# A nanobody against an Oscillospiraceae thioesterase superfamily protein

The target was a thioesterase superfamily protein from Oscillospiraceae: MHMGKSYQVSAKVDEGMLASALGSGDVGVLATPVMLSLMEQAACACVQDCLKEGETTVGAQIDLAHISAVPAGMEITATAEIIKIEGKKVLFKIFCEDREGIVGKGTHLRLIVNRDKFQQRAAAKVK

The starting nanobody, numbered sequentially rather than by an antibody scheme, was: DVQLVESGGGLVQPGGSLRLSCAASESISNFMWMAWYRQGPGEQRELVAVIMGYDATLYADSVKGRFTISRDNAKNMVYLLMSNLRPEDTAVYYCNRGGRGPWGQGTQVTVSS

A model of the two together, with the target as the first chain:
Amino acid sequence: MHMGKSYQVSAKVDEGMLASALGSGDVGVLATPVMLSLMEQAACACVQDCLKEGETTVGAQIDLAHISAVPAGMEITATAEIIKIEGKKVLFKIFCEDREGIVGKGTHLRLIVNRDKFQQRAAAKVK
Amino acid sequence: DVQLVESGGGLVQPGGSLRLSCAASESISNFMWMAWYRQGPGEQRELVAVIMGYDATLYADSVKGRFTISRDNAKNMVYLLMSNLRPEDTAVYYCNRGGRGPWGQGTQVTVSS
Repeated sequence: MHMGKSYQVSAKVDEGMLASALGSGDVGVLATPVMLSLMEQAACACVQDCLKEGETTVGAQIDLAHISAVPAGMEITATAEIIKIEGKKVLFKIFCEDREGIVGKGTHLRLIVNRDKFQQRAAAKVK
Repeated sequence: DVQLVESGGGLVQPGGSLRLSCAASESISNFMWMAWYRQGPGEQRELVAVIMGYDATLYADSVKGRFTISRDNAKNMVYLLMSNLRPEDTAVYYCNRGGRGPWGQGTQVTVSS
């Protein structure tokens, strides 16, 4: 794990990824939550090979601007790049592009945690 | 719980093509991360390709443009289509659920003239 390490994920926007399909608006364009999901997937992939046995990451903070609309049928690429590492905290620059340019950008903070302990603590809320 | 069985490896000449298959014992969801890894002689296991939620894909730089990961959830199958194979692609290839154990036996790919 080092500053500047980046991973990219690519997807083709389909009808199920649109704001109108998810109920996050009524327009037939790429939903902001789906773009964010791709950015988080890129961030998760970026750190996965650096984690110790039993470790995972969880999302802690998102700052995102959705700059441009994308229709179904277009390919998009989400990139996550490590810009700061502080103990168990990993801060990413995140951005998403289509063939015409940038469609979203921001930052994302992930925390390295023990997977089973984190899951158990969350599940305890249901008691 | 999910058993993953790799197949489709073999001996192929440089420039050739091969399709690897990974059969899952249980349903593969559209959001489950499925990955191919490989381990060459004397090397550590390395990520080759991932298919993720929304069928988003990620490839190692060494295989971009040559390999294609895909899945067929109706058949519980994950595929790796390898084209323009090089000797450096010689390795045991493993299908895995996001890099988590247990690992299967893998399938050997040998690229040799």

Every structure here was computed, and every binding outcome was predicted from those models rather than measured.

## Round 1: Position 56

The p.Ala56Leu variant was predicted to bind the target far worse than its parent, the starting design. Ala56, in the binder's CDR2 loop, had rested against the target's Val9. With leucine, no reliable pose emerged, perhaps because there was little room for a bigger side chain.

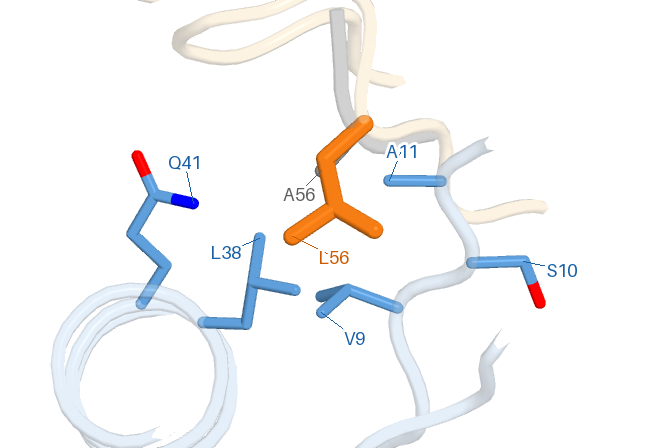
p.Ala56Leu laid onto the parent's pose near target Val9, Leu38 and Gln41, with the old side chain gray, the new one orange and target residues blue. Dashes in these pictures mark polar contacts in a single prediction; only those that persist from model to model count as bonds in the text.

## Round 2: Position 33

Applied to the same parent, p.Trp33Thr yielded a much looser predicted binder. The CDR1 tryptophan had lain across Gln41, Cys44 and Ala45 on a target helix. Threonine probably could not cover that surface, and the model found no convincing placement.

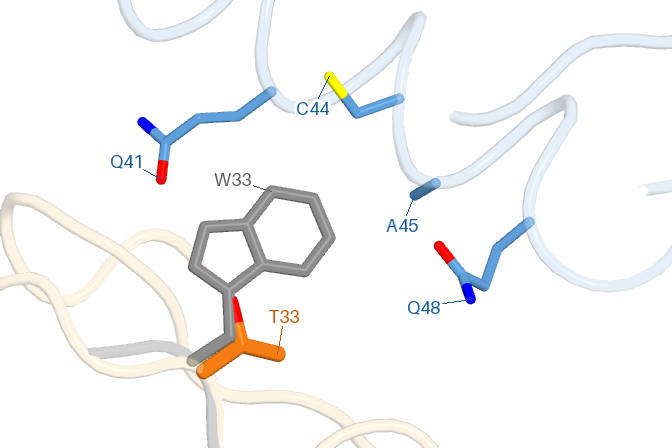
p.Trp33Thr beside target Gln41, Cys44, Ala45 and Gln48.

## Round 3: Positions 54, 55, 57 and 98

Together, p.Tyr54Phe + p.Asp55Asn + p.Thr57Gln + p.Gly98Pro stabilized the modeled complex, and this became the parent. Phe54 kept the target's Met17 and Val34 but traded Leu38 for Ser37. Asn55 grazed target Ser10, as aspartate had, and also Ala11. Gln57 preserved a backbone-to-backbone hydrogen bond with Ser10. In CDR3, Pro98 replaced a backbone hydrogen bond to target Gln48 with packing against it. No single change could claim the credit.

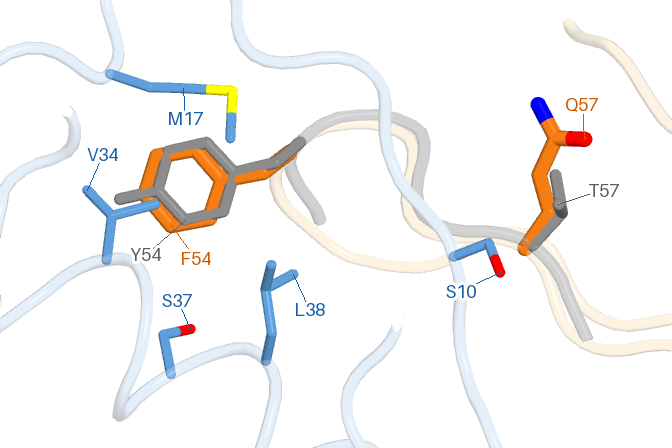
p.Tyr54Phe + p.Thr57Gln with target Ser10, Met17, Val34, Ser37 and Leu38.

## Round 4: Position 32

Introducing p.Met32Gly improved predicted binding, and it was carried forward. Yet neither residue made steady contact with the target. What shifted lay elsewhere: binder Trp33 exchanged target Gln41 for Gln48, Phe54 picked up target Leu38, and Gly99 gained a backbone hydrogen bond to target Arg115. Glycine may have let the loops settle differently.

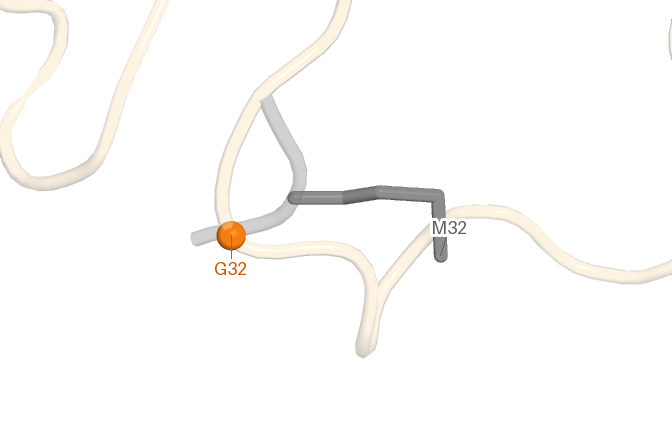
p.Met32Gly, with no target residue near enough to draw.

## Round 5: Position 53

The binder bearing p.Gly53Thr was expected to engage the target more tightly than the parent, and replaced it. Glycine had bonded to target Gln41 through its backbone alone. Threonine kept that hydrogen bond and added another, presumably because its hydroxyl suited the glutamine's amide.

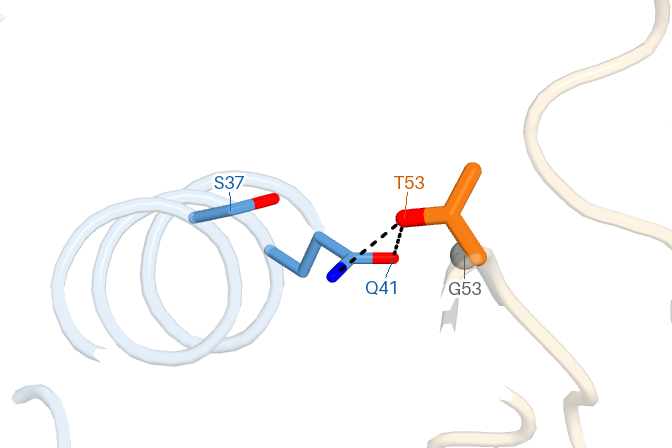
p.Gly53Thr beside target Ser37 and Gln41.

## Round 6: Positions 52, 56, 58 and 99

Next came p.Met52Phe + p.Ala56Ile + p.Leu58Ala + p.Gly99Asp, and the predicted hold was far looser. In the parent, Met52, Ala56 and Leu58 all met target Val9, with Met52 also reaching Gln41 and Leu58 reaching Tyr7, while Gly99 bonded to Arg115. The variant had no dependable pose. Crowding at 56 would have echoed round 1, but any of the four could have contributed.

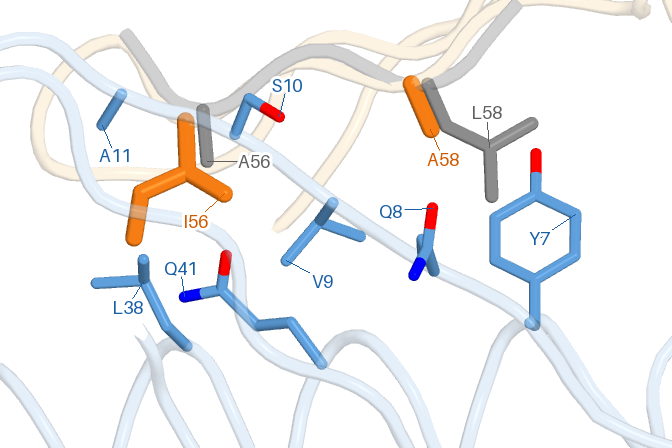
p.Ala56Ile + p.Leu58Ala near target Tyr7 through Ala11, Leu38 and Gln41.

## Round 7: Position 54

The p.Phe54Leu variant bound far worse in the prediction, so the round 5 parent stayed. The ring had touched the target's Met17, Val34, Ser37 and Leu38, whereas leucine reached only Met17 and Leu38. Being hydrophobic was apparently not enough; this patch seemed to need an aromatic ring's breadth.

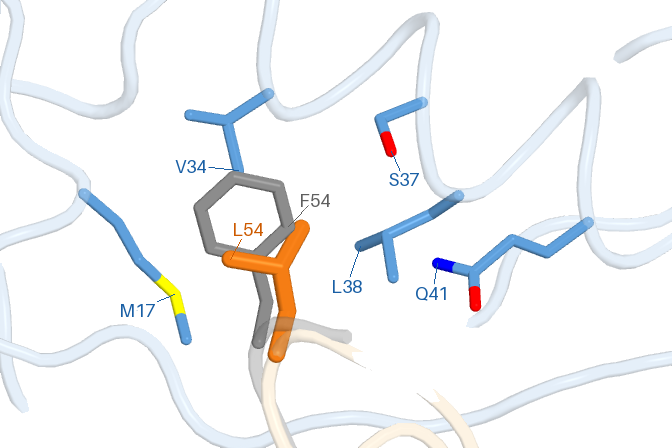
p.Phe54Leu among target Met17, Val34, Ser37, Leu38 and Gln41.

## Round 8: Positions 52 and 54

On that parent, p.Met52Phe + p.Phe54Tyr yielded a tighter predicted binder, which became the new parent. Phe52 met the target's Val9 and Gln41, just as methionine had. The restored Tyr54 covered target Met17, Val34 and Leu38, giving up Ser37. These contacts did not explain the gain or say which change supplied it. Still, Phe52 was evidently acceptable here, pointing suspicion toward its companions in round 6.

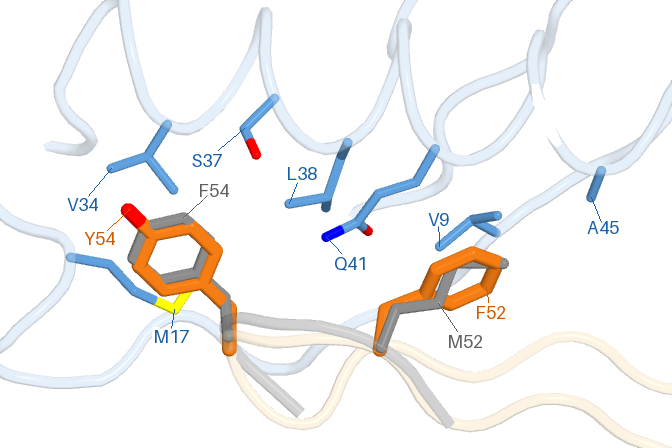
p.Met52Phe + p.Phe54Tyr with target Val9, Met17, Val34, Leu38 and Gln41.

## Round 9: Position 52

The computed outcome of p.Phe52Leu was a greatly destabilized complex. Leucine still touched target Val9 and Gln41, so the contacts alone gave no reason. Possibly it filled the space less well than the longer phenylalanine or methionine.

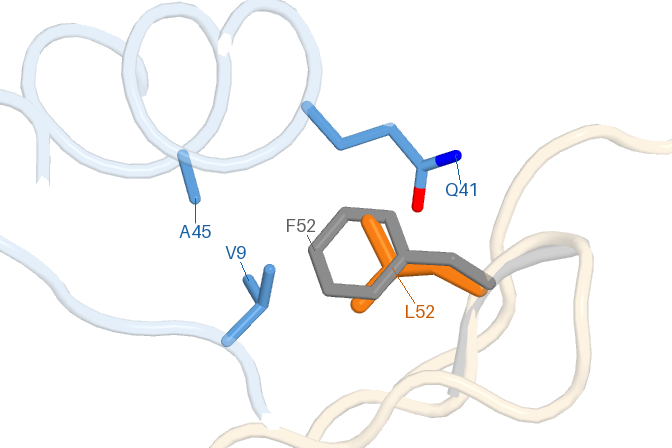
p.Phe52Leu near target Val9, Gln41 and Ala45.

## Round 10: Position 99

With p.Gly99Phe came a decline in predicted binding. The ring packed against target Gln48 and Asp49, but the backbone bond to Arg115 disappeared, and binder Pro98 lost its own contact with Gln48. Making room for a side chain may have disturbed CDR3.

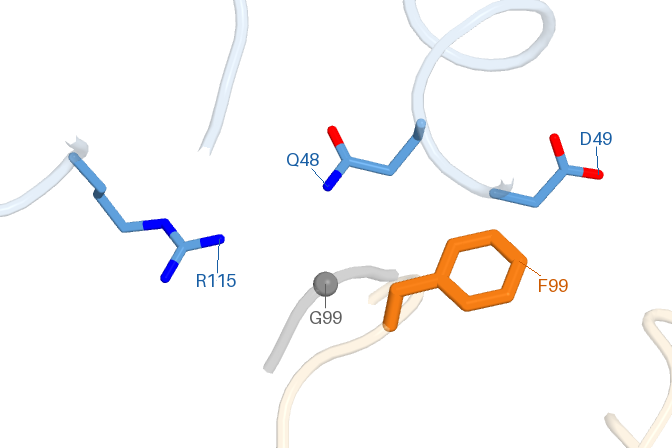
p.Gly99Phe with target Gln48, Asp49 and Arg115.

## Round 11: Positions 52, 54, 56 and 57

Carrying p.Phe52Gln + p.Tyr54Met + p.Ala56Trp + p.Gln57Leu, the binder was predicted to engage far less tightly than the parent. It could not be placed with confidence. Both CDR2 rings were gone, and tryptophan replaced an alanine that had lightly brushed target Val9, Ser10, Ala11, Leu38 and Gln41. Lost packing and crowding were both plausible. Leu57 could, in principle, still have made the backbone bond to Ser10.

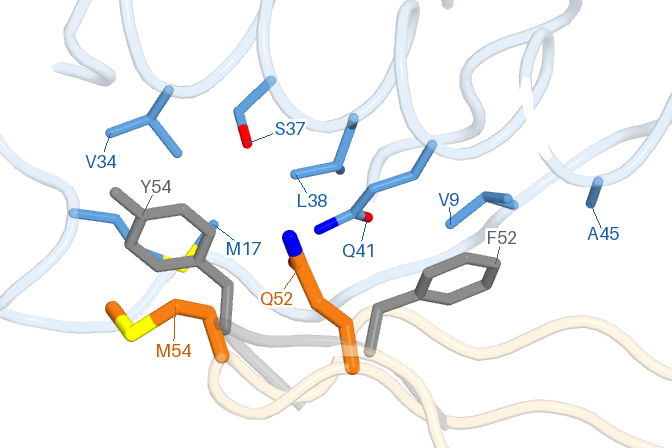
p.Phe52Gln + p.Tyr54Met laid onto the parent's pose near target Val9, Met17, Val34, Leu38 and Gln41.

## Round 12: Positions 33 and 100

The changes were p.Trp33Ile + p.Arg100Glu, and the modeled hold became much looser. Glutamate removed a like-charge pairing with target Arg115, which sounded helpful, but made no steady contact. Nor did isoleucine, where tryptophan had covered target Cys44, Ala45 and Gln48. Binder Leu58, Pro98 and Gly99 also lost their contacts with target Gln8, Gln48 and Arg115, respectively. Given round 2, the missing tryptophan was the likelier cause, though it was not isolated here.

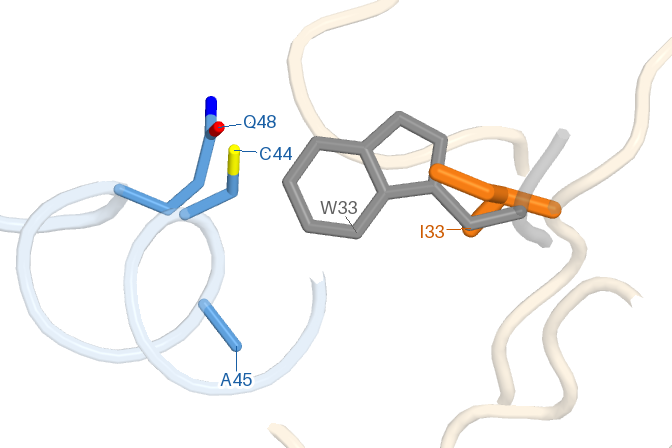
p.Trp33Ile beside target Cys44, Ala45 and Gln48.

## Round 13: Positions 53, 54, 58 and 99

The p.Thr53Arg + p.Tyr54Asn + p.Leu58Arg + p.Gly99Asn variant was computed to bind far worse, with no trustworthy pose. Polar residues replaced Tyr54 on its hydrophobic patch and Leu58 along the target strand at Tyr7, Gln8 and Val9, which probably cost packing. The parent's hydrogen bonds to target Gln41 and Arg115 were also put at risk.

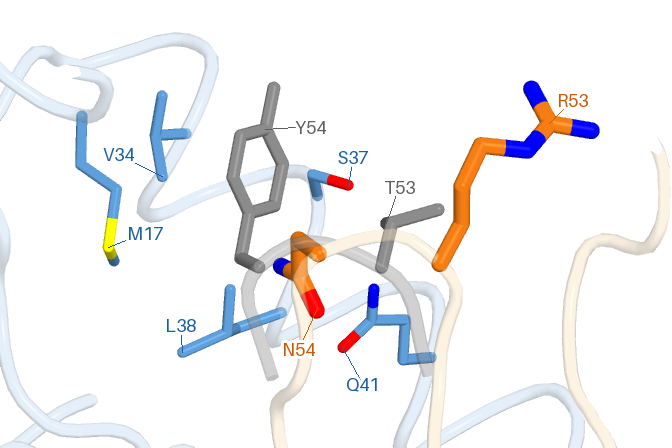
p.Thr53Arg + p.Tyr54Asn laid onto the parent's pose near target Met17, Val34, Leu38 and Gln41.

## Round 14: Positions 52, 53, 58 and 99

Applying p.Phe52Gly + p.Thr53Val + p.Leu58Thr + p.Gly99Val yielded a much looser predicted binder, whose position remained uncertain. The side chains at 52 and 58 that had met target Val9 were removed or shortened, valine at 53 offered target Gln41 no hydroxyl, and 99 gained bulk. Their shares of the loss could not be separated.

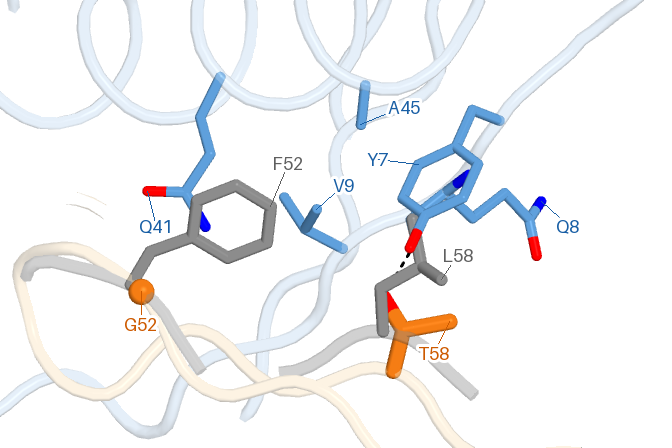
p.Phe52Gly + p.Leu58Thr with target Tyr7, Gln8, Val9, Gln41 and Ala45.

## Round 15: Positions 52, 54, 98 and 99

In combination, p.Phe52Met + p.Tyr54Thr + p.Pro98Gly + p.Gly99Asn strongly destabilized the predicted complex, leaving no credible pose. Met52 and Gly98 had both served in earlier parents. That directed attention to Thr54, probably too small to span target Met17, Val34 and Leu38, and to Asn99, at the site of the bond to Arg115.

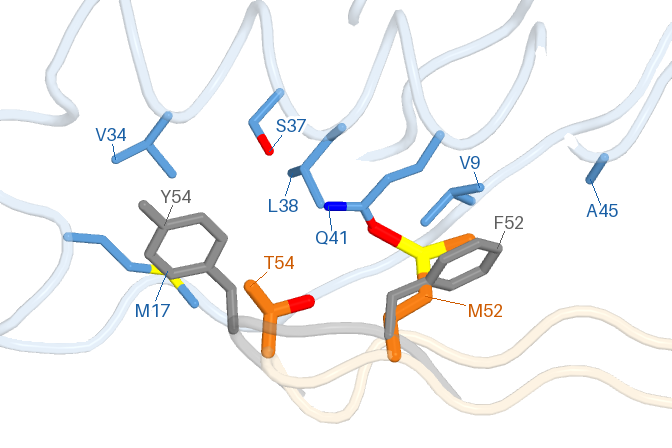
p.Phe52Met + p.Tyr54Thr near target Val9, Met17, Val34, Leu38 and Gln41.

## Round 16: Positions 52, 53, 99 and 100

Introducing p.Phe52Asn + p.Thr53Glu + p.Gly99Ala + p.Arg100Ala brought a steep decline in predicted binding. The model settled on no clear arrangement. Both the ring against target Val9 and the hydroxyl near Gln41 had gone, and any benefit from removing the positive charge beside target Arg115 could not be seen.

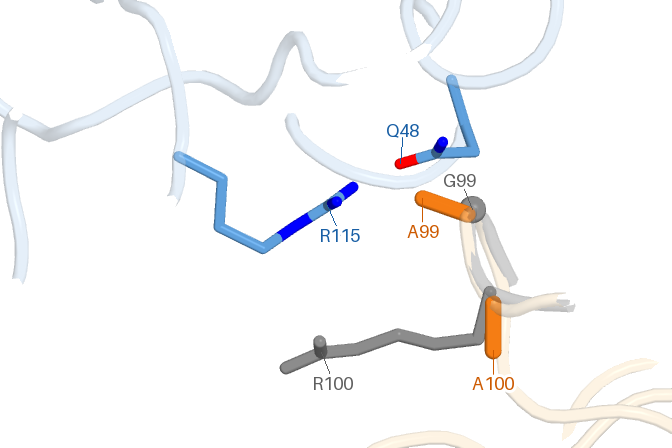
p.Gly99Ala + p.Arg100Ala laid onto the parent's pose near target Gln48 and Arg115.

## Round 17: Position 99

The binder bearing p.Gly99Asn alone was expected to engage less tightly than the parent. Asparagine packed against target Gln48 and hydrogen-bonded to the backbone of Glu55, but the Arg115 bond was lost. This milder decline suggested that Asn99 was only part of the trouble in rounds 13 and 15.

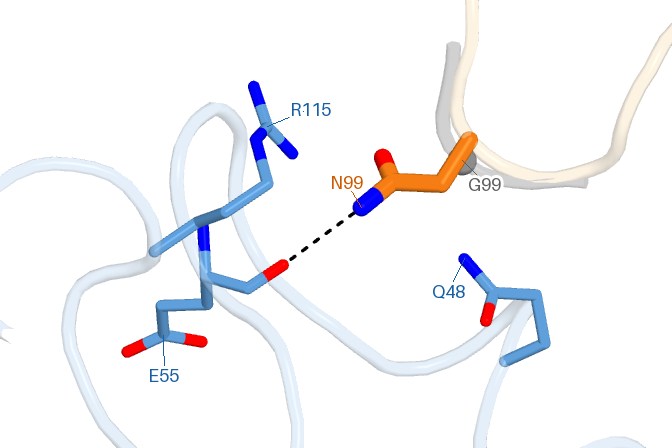
p.Gly99Asn with target Gln48, Glu55 and Arg115.

## Round 18: Position 52

Here the change was p.Phe52Thr, and the predicted hold was far looser. No well-supported pose remained. Threonine was probably too short to bridge target Val9 and Gln41, consistent with the leucine result.

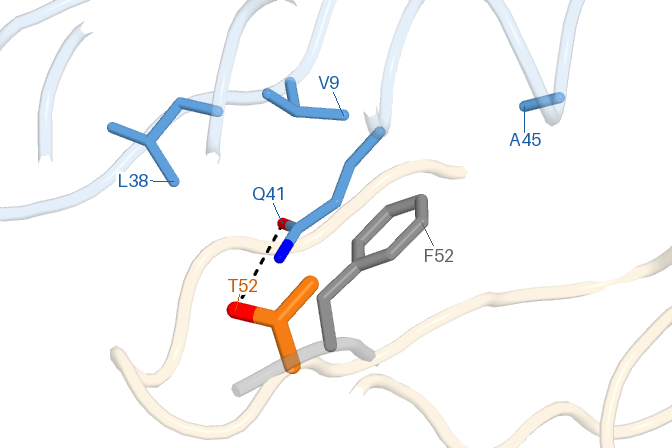
p.Phe52Thr near target Val9, Leu38, Gln41 and Ala45.

## Round 19: Position 99

The p.Gly99His variant was predicted to bind worse than the parent. Histidine kept the backbone bond to target Arg115 and added packing against it and Gln48, so the contacts did not explain the decline. Losing that bond therefore could not be the whole story at 99; glycine's backbone freedom may itself have mattered.

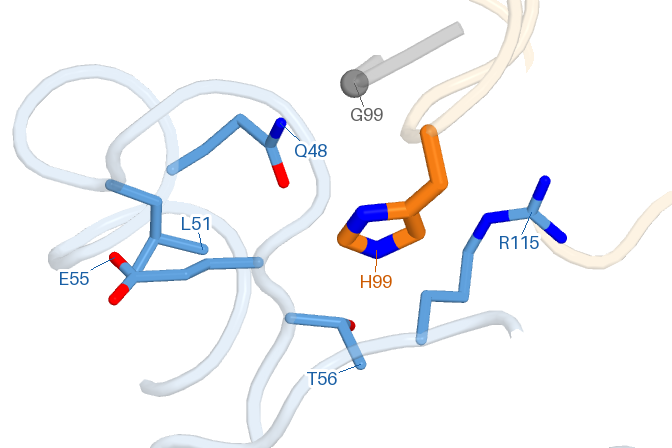
p.Gly99His among target Gln48, Leu51, Glu55, Thr56 and Arg115.

## What this target wanted from a binder

The best design was the round 8 parent, confidently modeled and predicted to bind far better than the start. It carried p.Met32Gly + p.Met52Phe + p.Gly53Thr + p.Asp55Asn + p.Thr57Gln + p.Gly98Pro.

Its sequence was: DVQLVESGGGLVQPGGSLRLSCAASESISNFGWMAWYRQGPGEQRELVAVIFTYNAQLYADSVKGRFTISRDNAKNMVYLLMSNLRPEDTAVYYCNRPGRGPWGQGTQVTVSS

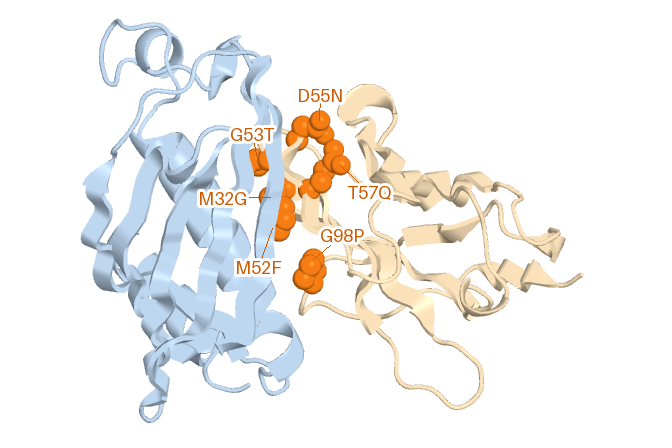
The whole final complex, with the target pale blue, the binder pale orange and side chains that differ from the start as orange spheres.

The predictions favored an interface carried by CDR2 and Trp33, with three aromatic side chains: tryptophan at 33 against the target's Cys44, Ala45 and Gln48; phenylalanine at 52 against Val9 and Gln41, where methionine also served; and tyrosine or phenylalanine at 54 against Met17, Val34 and Leu38. They favored threonine at 53 for hydrogen bonding to target Gln41, a small residue at 56, and glycine at 32 and 99.

Along the target strand, the best model retained binder Gln57's backbone bond to Ser10 and Leu58's packing on Tyr7 through Val9, while Pro98 met the helical Gln48. None of these binder positions was changed alone, so their preferences were less certain, as was the value of removing Arg100's charge.

What the predictions argued against was replacing the aromatic rings with short or branched aliphatic side chains, enlarging Ala56, or adding a side chain at 99, even one that made new contacts.